# A minibinder for an importin alpha-like protein

The target is an importin subunit alpha-1-like protein from red clover (Trifolium pratense), possibly just one domain of it. Its site is a mostly helical surface, with a hydrophobic patch bordered by polar and charged side chains.

Target sequence: MKLISPLLDLTKSESDIKEVAACVIYNVTRGSSEQMMSLPGKESIEVLCELLSSTDQKILESCLKGLDNLLANSAMAEIFFEMVDESVLDYGGVIDKLIALKKHDNTEIGDMAKKIEDKWIAH

Starting binder: MSSKERVREFIERLEELKERLEEDNGPSKEELIEIARDLQERPDETIDRNPDAKEELLEATKVAIDVLFILAEQLAEILEREQ

Predicted complex (target, then binder):
């Protein structure tokens, strides 16, 4: 899989383009573990976490499902928690966004946010 | 419509999008964004819920990734030209 360079550009671009990046990332996470590891791990995690503040339910769905898939992969989860330890990722901001999403009018989105919180964040 | 038929229709749509990307010399930035948004409208297609469609679901995932790879490359090229 040869997605690293083009995808890096998309993740650093304007909001509409970041949303395309999220779509790409989510779909790659549905593939094999080998395909998932072709993603730019840090930048993929950053854009999915950033877009958790989106008002577009389809974008939220892609980000929540994509993040759940990434964190289920041990190598990607290691990158995520290294980003937290190094203060590269705004972990408090991610937690705040998940709390807000659990109260979302669309219960499917709320359920996905709770799943991520329970599995990966809250103990 | 059966789960297999829904997934096959999605694969046909993916192949049509791939052809549009390859035939449309220099598709616009807006067109690429719209195509990506269209691909968010996937059938509910987990293998666990649709075991009879397992092979089709695996194929759909592969084709979707291929289409999105082409799209990302084209969009990145457009963004480089805009800088």
């Amino acid at each position: 899989m040869k997605l690293i360079s083009p995808l890096l550009d998309l993740t650093k671009s304007e909001s509409d383009i970041k949303e395309v990046a999220a779509c790409v990332i989510y779909n790659v996470t549905r593939g094999s573990s080998e395909q998932m590891m072709s993603l730019p791990g840090k930048e993929s995690i950053e854009v999915l976490c950033e877009l958790l503040s989106s008002t577009d339910q389809k974008i939220l769905e892609s980000c929540l499902k994509g993040l759940d898939n990434l964190l289920a992969n041990s190598a990607m989860a290691e990158i995520f928690f290294e980003m937290v330890d190094e203060s590269v990722l705004d972990y408090g901001g991610v937690i705040d966004k998940l709390i807000a999403l659990k109260k979302h009018d669309n219960t499917e989105i709320g359920d996905m946010a709770k799943k991520i919180e329970d599995k990966w964040i809250a103990h | 419509m059966s789960s297999k038929e829904r997934v096959r229709e999605f694969i046909e749509r993916l192949e049509e999008l791939k052809e549009r990307l390859e035939e449309d010399n220099g598709p616009s930035k807006e067109e690429l964004i719209e195509i990506a948004r269209d691909l968010q409208e996937r059938p509910d297609e987990t293998i666990d819920r649709n075991p009879d469609a397992k092979e089709e679901l695996l194929e759909a995932t592969k084709v979707a990734i291929d289409v999105l790879f082409i799209l990302a490359e084209q969009l990145a090229e457009i963004l480089e030209r805009e800088q």

None of these binders has been made or assayed, and all structures and outcomes are computed.

The 83-residue binder engages through its second and third helices. Helix 2 lies against the target's Ile17, Val20 and Cys23 and forms a salt bridge with Glu19. Helix 3 runs from the target's Arg30, across Val28 and Val24, to Pro6 and Leu10. Each variant is built on and compared with the template, meaning the best design so far. Mutations are always in the binder.

## The helix faces and the Arg30 edge

What happens when Thr61 to Leu, Phe69 to Ser and Glu73 to Leu are combined?

Result: The modelled interface deteriorates sharply, and the binder cannot be placed reliably. In the template, Thr61 meets the target's Arg30, Phe69 its Lys2 and Leu3, and Glu73 its Pro6. Losing the aromatic ring is a plausible cause, though it is not tested alone.

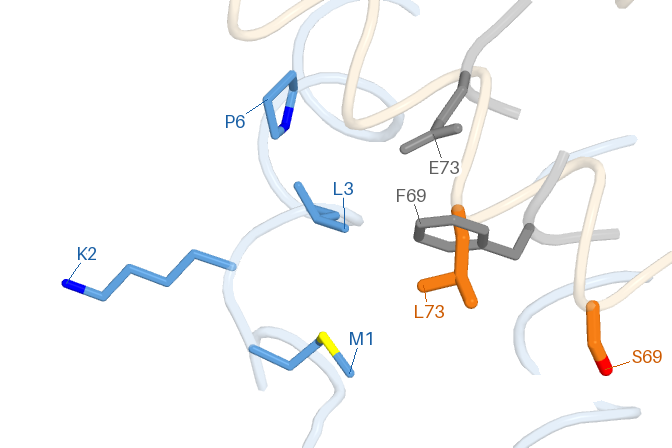
Phe69 to Ser and Glu73 to Leu near target Lys2, Leu3 and Pro6, with old side chains gray, new ones orange and target residues blue. These views use one predicted model apiece and draw its polar contacts as dashes; the description keeps to bonds found in a majority of the models.

How does the binder fare with Pro43 to Leu and Lys62 to Glu?

Result: It is predicted to bind more tightly, and both mutations enter the template. Neither old residue holds a steady contact, whereas Leu43 grazes the target's Asn27 and Arg30, and Glu62 rests against its Gln35. Binder Gln40 also gains a hydrogen bond to target Asn27. Removing proline may steady helix 2, but either mutation could be responsible.

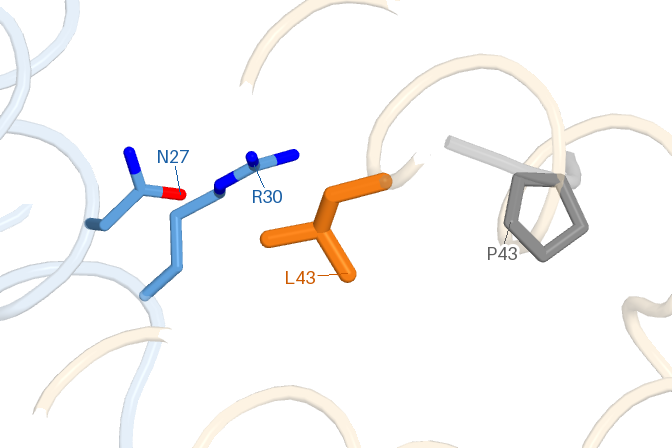
Pro43 to Leu beside target Asn27 and Arg30, with the old binder overlaid on the new pose.

What follows from Ile33 to Asn, Leu43 to Phe and Glu73 to Gly?

Result: The predicted effect is strongly negative. Asn33 trades packing against target Asp16 and Ile17 for a hydrogen bond to the Asp16 backbone, and Gly73 loses contact with target Leu3. Phe43 reaches target Asn27, but the binder shifts and its Asp44 loses a salt bridge to target Arg30.

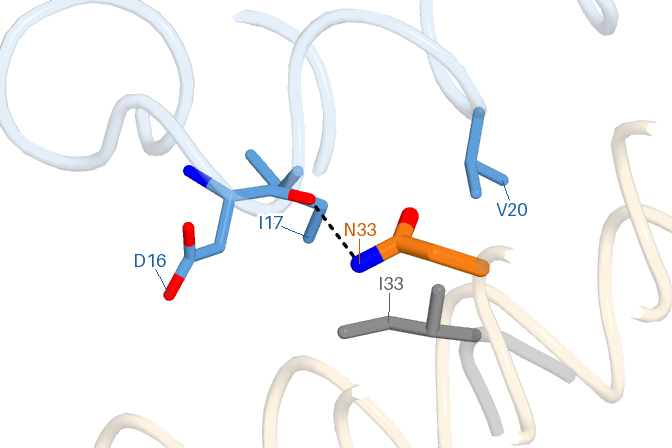
Ile33 to Asn near target Asp16, Ile17 and Val20.

What do Ile33 to Tyr, Phe69 to Leu and Leu79 to Ala do together?

Result: This variant is expected to be a much weaker binder. Phe69 covers the target's Leu3, Val24, Val28 and Leu39, of which leucine keeps only Val24, and Ala79 falls short of target Ile17. A hydrogen bond from Tyr33 to target Glu19 apparently cannot offset the lost hydrophobic contact.

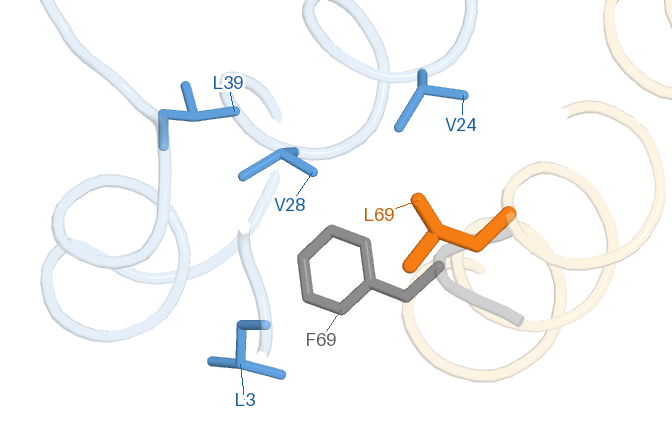
Phe69 to Leu among target Leu3, Val24, Val28 and Leu39.

How do Arg37 to Lys and Leu43 to Gln affect the design?

Result: The pair is predicted to be tolerated, with no clear gain, so the template stays. Lys37 keeps the salt bridge to target Glu19, suggesting that either positive side chain serves. Gln43 hydrogen-bonds to the target's Asn27 and lies against its Arg30, while packing elsewhere is both gained and lost.

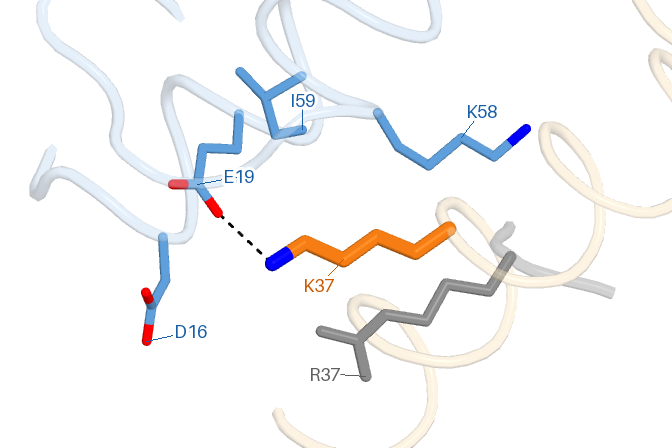
Arg37 to Lys near target Asp16, Glu19 and Lys58.

## The centre of the site and its flanks

What is the effect of Gln40 to Leu with Leu79 to Thr?

Result: Binding is predicted to be far weaker. Leu40 contacts the target's Cys23, Val24 and Asn27 but cannot reproduce glutamine's hydrogen bond to Asn27. The smaller Thr79 only skims target Ser13 and Ile17, and the binder shifts. Either loss could matter.

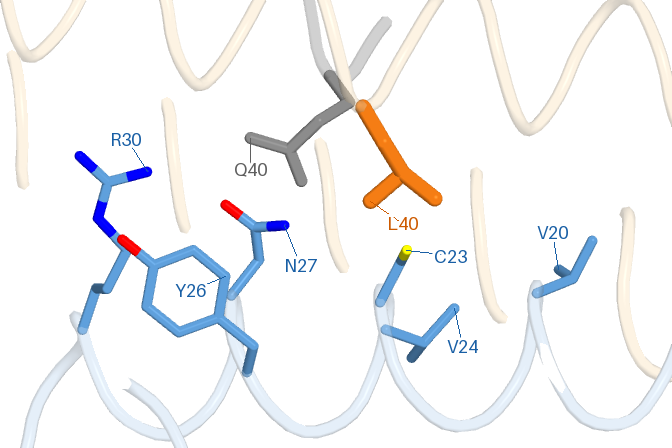
Gln40 to Leu facing target Cys23, Val24, Tyr26 and Asn27.

What comes of Glu62 to Leu and Ala72 to Tyr?

Result: The pair is predicted to be severely damaging, leaving no dependable model of the complex. Ala72 sits in light contact with the target's Leu3, Pro6, Leu7, Leu10 and Val24, so tyrosine probably lacks room. Replacing Glu62, which meets target Gln35, may contribute.

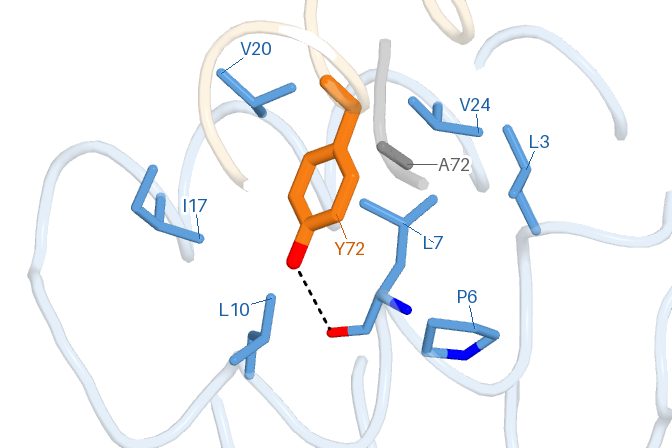
Ala72 to Tyr amid target Leu3, Pro6, Leu7, Leu10 and Val24.

How does a variant with Ile33 to Phe, Thr61 to Leu and Ile65 to Thr compare?

Result: The modelled interface deteriorates. Phe33 exchanges target Ile17 for Val20, and Leu61 adds contact with target Asn27. Thr65, however, only brushes the target's Asn27 and Val28, where isoleucine sits firmly, suggesting that this spot suits a larger nonpolar group than threonine offers.

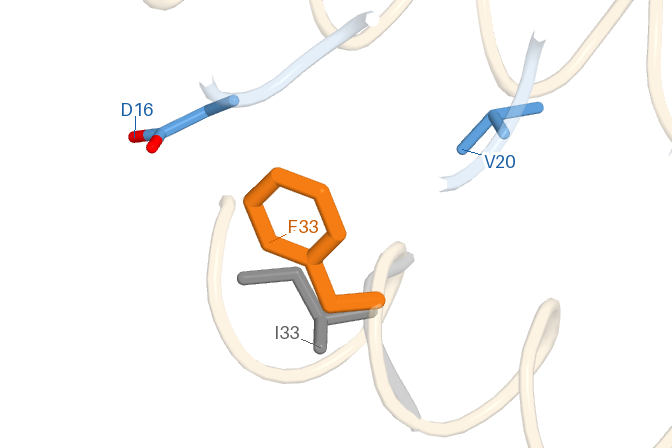
Ile33 to Phe beside target Asp16 and Val20, with the old binder overlaid on the new pose.

What about Ala36 to Trp, Glu62 to Thr and Ala72 to Gly?

Result: A much weaker binder is expected, and no trustworthy placement emerges. Ala36 lies directly against target Val20, where tryptophan may hold the helices apart. Gly72 could also loosen helix 3, and the part played by Thr62 is unknown.

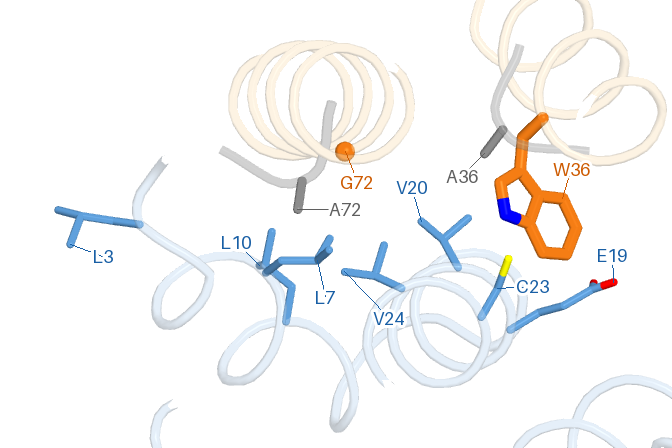
Ala36 to Trp and Ala72 to Gly near target Leu7, Leu10, Val20 and Val24.

Where do Asp44 to Phe, Phe69 to Asn and Leu75 to Ile lead?

Result: The predicted effect is heavily negative, with the binding arrangement left uncertain. The mutations remove the charge paired with target Arg30, put a polar group at the hydrophobic patch, and reshape the side chain covering target Leu10 and Val20. Their contributions cannot be separated.

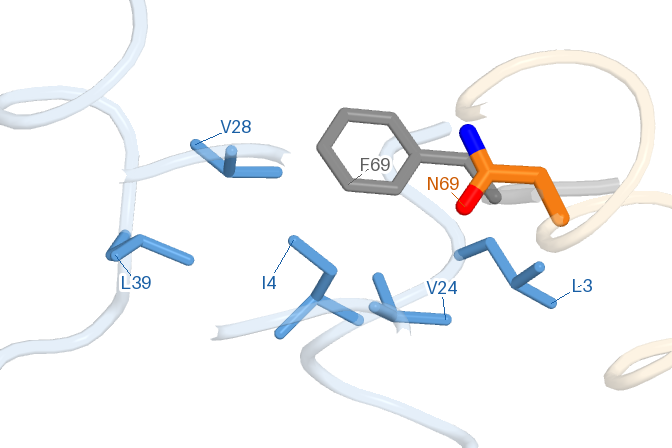
Phe69 to Asn near target Leu3, Val24, Val28 and Leu39.

## Around the target's Asp16, Glu19 and Asn27

How does the interface respond to Ile33 to Tyr, Thr61 to Leu and Leu68 to Gln?

Result: Predicted binding is essentially unchanged, and the template is kept. Tyr33 hydrogen-bonds to target Asp16, and Leu61 spans target Asn27 and Arg30. Gln68 retains contact with target Val24 while hydrogen-bonding to Asn27. The binder shifts, however, and its Arg37 leaves target Glu19 for Asp56, so gains and losses may cancel.

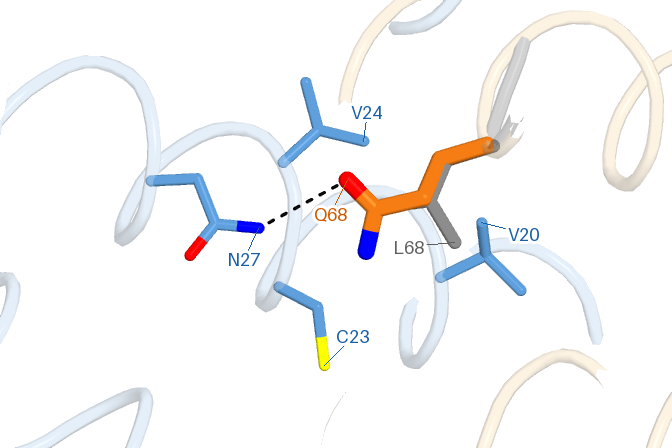
Leu68 to Gln near target Cys23, Val24 and Asn27, with the old binder overlaid on the new pose.

What happens with Ile33 to Tyr, Ile47 to Thr and Ala76 to Trp?

Result: The modelled interface deteriorates greatly, despite hydrogen bonds from Tyr33 to target Glu19 and from Thr47 to target Arg30. Trp76 gives up alanine's fit against target Pro6 for glancing contact with Asp9 and Leu10, and binder Ala36 parts from target Val20. Polar contacts at the rim seem a poor exchange for close packing.

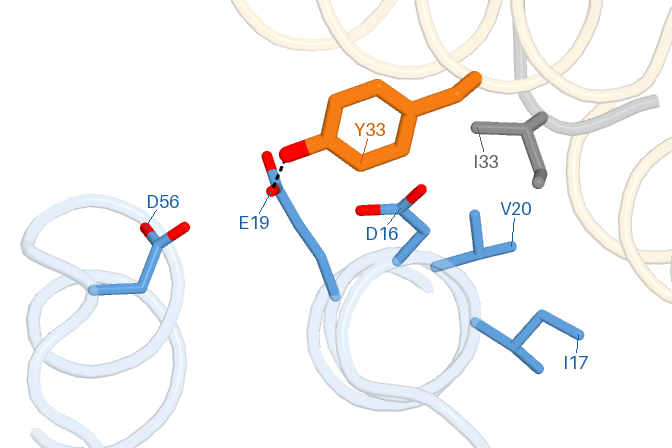
Ile33 to Tyr near target Asp16, Ile17 and Glu19.

What do Arg37 to Glu and Ala76 to Leu bring?

Result: The variant is predicted to bind more weakly. Leu76 still meets target Pro6, but Glu37 replaces the salt bridge to target Glu19 with two neighbouring negative charges. Repulsion is the likelier explanation, although it is not isolated.

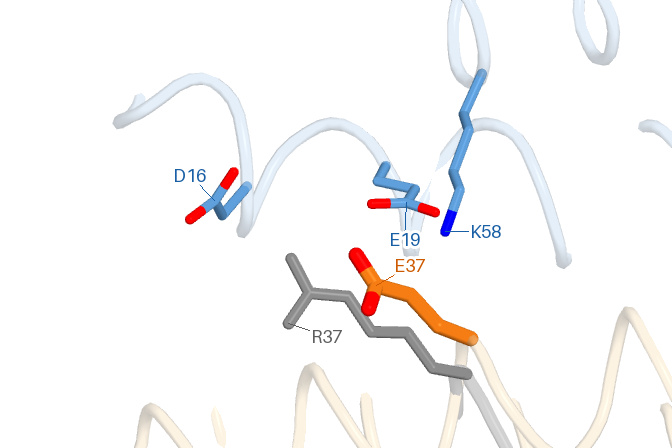
Arg37 to Glu beside target Asp16, Glu19 and Lys58.

How do Ile65 to Tyr, Leu68 to Gln and Leu79 to Ala play out?

Result: The predicted effect is negative. Tyr65 reaches the target's Val24, Val28 and Leu39 while binder Phe69 loses the first two, as though the rings compete. Gln68 hydrogen-bonds to target Asn27 without keeping leucine's packing, and Ala79 again loses target Ile17.

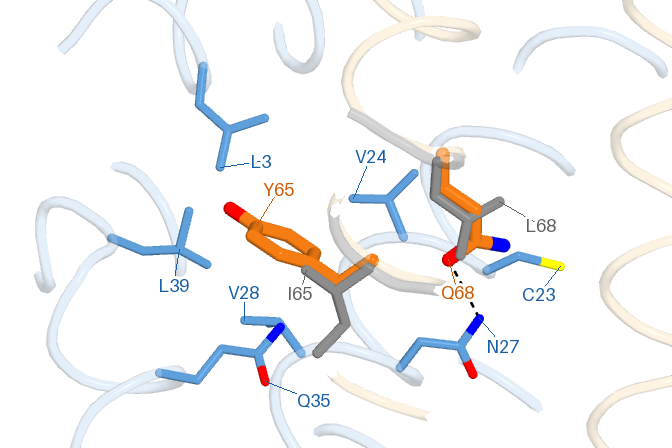
Ile65 to Tyr and Leu68 to Gln near target Val24, Asn27, Val28 and Leu39.

## Helix 3 and the charged borders

What is the outcome of Leu68 to Val, Ala76 to Leu and Leu79 to Val?

Result: Together they are predicted to be highly damaging. Val68 no longer reaches target Cys23, Val79 only grazes target Ser13 and Ile17, and binder Gln40 loses its hydrogen bond to target Asn27. Leu76 extends onto target Asp9 and Leu10, apparently without compensating.

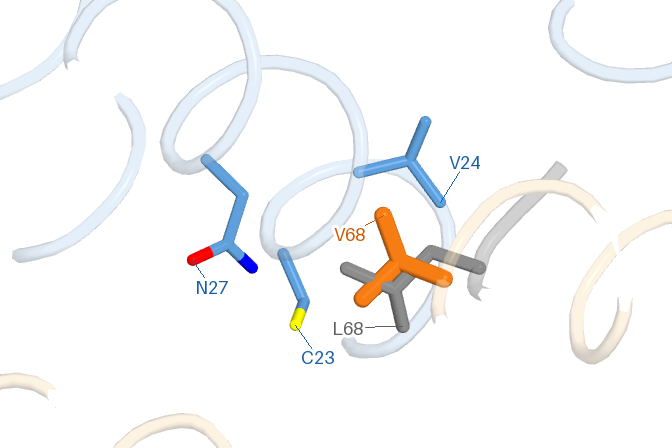
Leu68 to Val facing target Cys23, Val24 and Asn27.

How does Ile33 to Tyr fare alongside Asp44 to Trp?

Result: Far weaker binding is predicted, and the model finds no convincing complex. Tyr33 permits a defined complex in other variants, so suspicion falls on Trp44, which adds bulk and removes the charge that pairs with target Arg30.

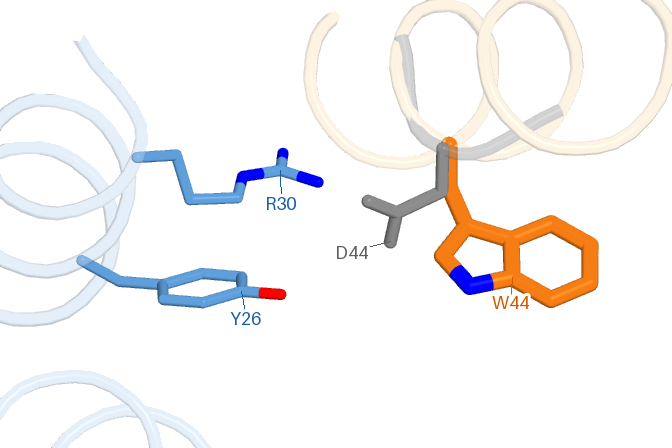
Asp44 to Trp near target Tyr26 and Arg30, with the variant overlaid on the earlier design's pose.

What follows from Lys29 to Arg, Thr61 to Leu and Leu68 to Gln?

Result: The modelled interface improves, and all three mutations join the template. Arg29 keeps contact with target Ile17 and adds a salt bridge to Asp16. Leu61 covers target Asn27 and Arg30, while Gln68 rests on target Val24 and hydrogen-bonds to Asn27. Binder Asp66 also pairs with target Lys2. Since Leu61 and Gln68 give no net gain alongside Tyr33, the difference probably lies in adding Arg29, keeping Ile33, or both.

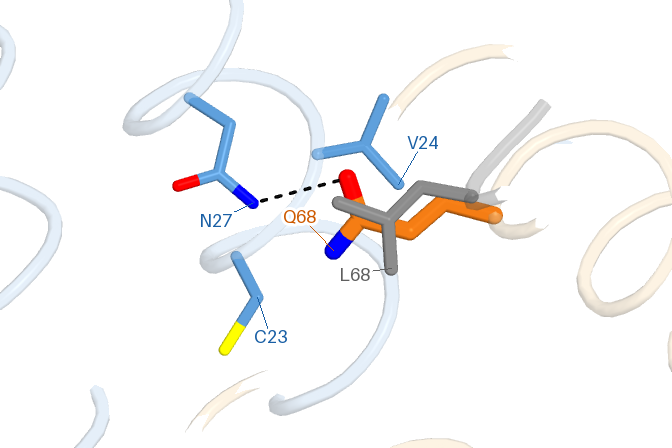
Leu68 to Gln beside target Cys23, Val24 and Asn27.

What do Arg29 to Leu and Leu61 to Gln do?

Result: This variant is expected to be a far weaker binder. Leu29 still touches target Ile17 but cannot form the salt bridge to Asp16, and Gln61 makes only faint contact with target Asn27 and Arg30. Binder Leu58 also loses its hold on target Gly31 and Gln35, suggesting that both ends of the interface loosen.

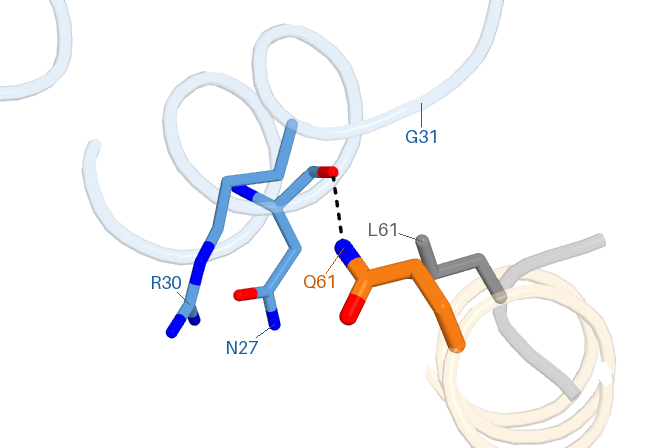
Leu61 to Gln near target Asn27, Arg30 and Gly31.

## The whole interface

The best design carries Lys29 to Arg, Pro43 to Leu, Thr61 to Leu, Lys62 to Glu and Leu68 to Gln. It is predicted to bind much more tightly than the starting binder, and its interface is modelled with confidence.

Final binder: MSSKERVREFIERLEELKERLEEDNGPSREELIEIARDLQERLDETIDRNPDAKEELLEALEVAIDVQFILAEQLAEILEREQ

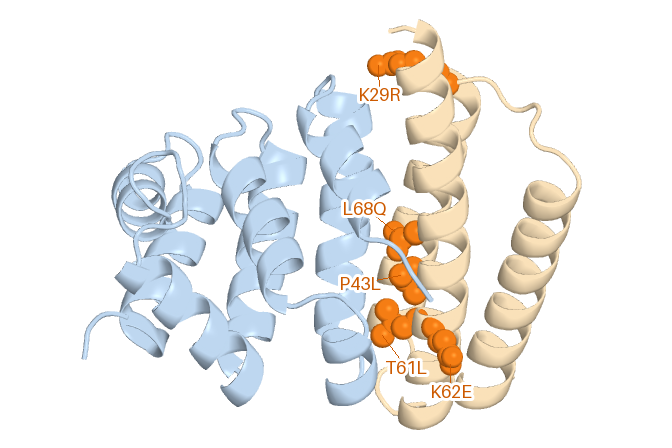
The final complex, with the target pale blue, the binder pale orange and side chains that differ from the start as orange spheres.

Because the mutations come in groups, preferences at single positions are inferences. The predictions favor substantial hydrophobic side chains along binder helix 3: Leu61 against the target's Asn27 and Arg30, Ile65 on its Val28, Phe69 over its Leu7, Val24 and Leu39, Leu75 on its Leu10 and Val20, and Leu79 on its Ile17, which binder Ile33 also covers. Alanine appears to suit binder positions 36, 72 and 76, where the chains approach closely.

Around this core, the predictions favor complementary polar groups. Positive side chains at binder positions 29 and 37 meet the target's Asp16 and Glu19, negative ones at 44 and 66 meet its Arg30 and Lys2, and glutamines at 40 and 68 hydrogen-bond to its Asn27. In the binder, they disfavor shrinking Phe69 or Leu79, placing aromatic bulk at the three alanines or at Asp44, and reversing the charge at position 37.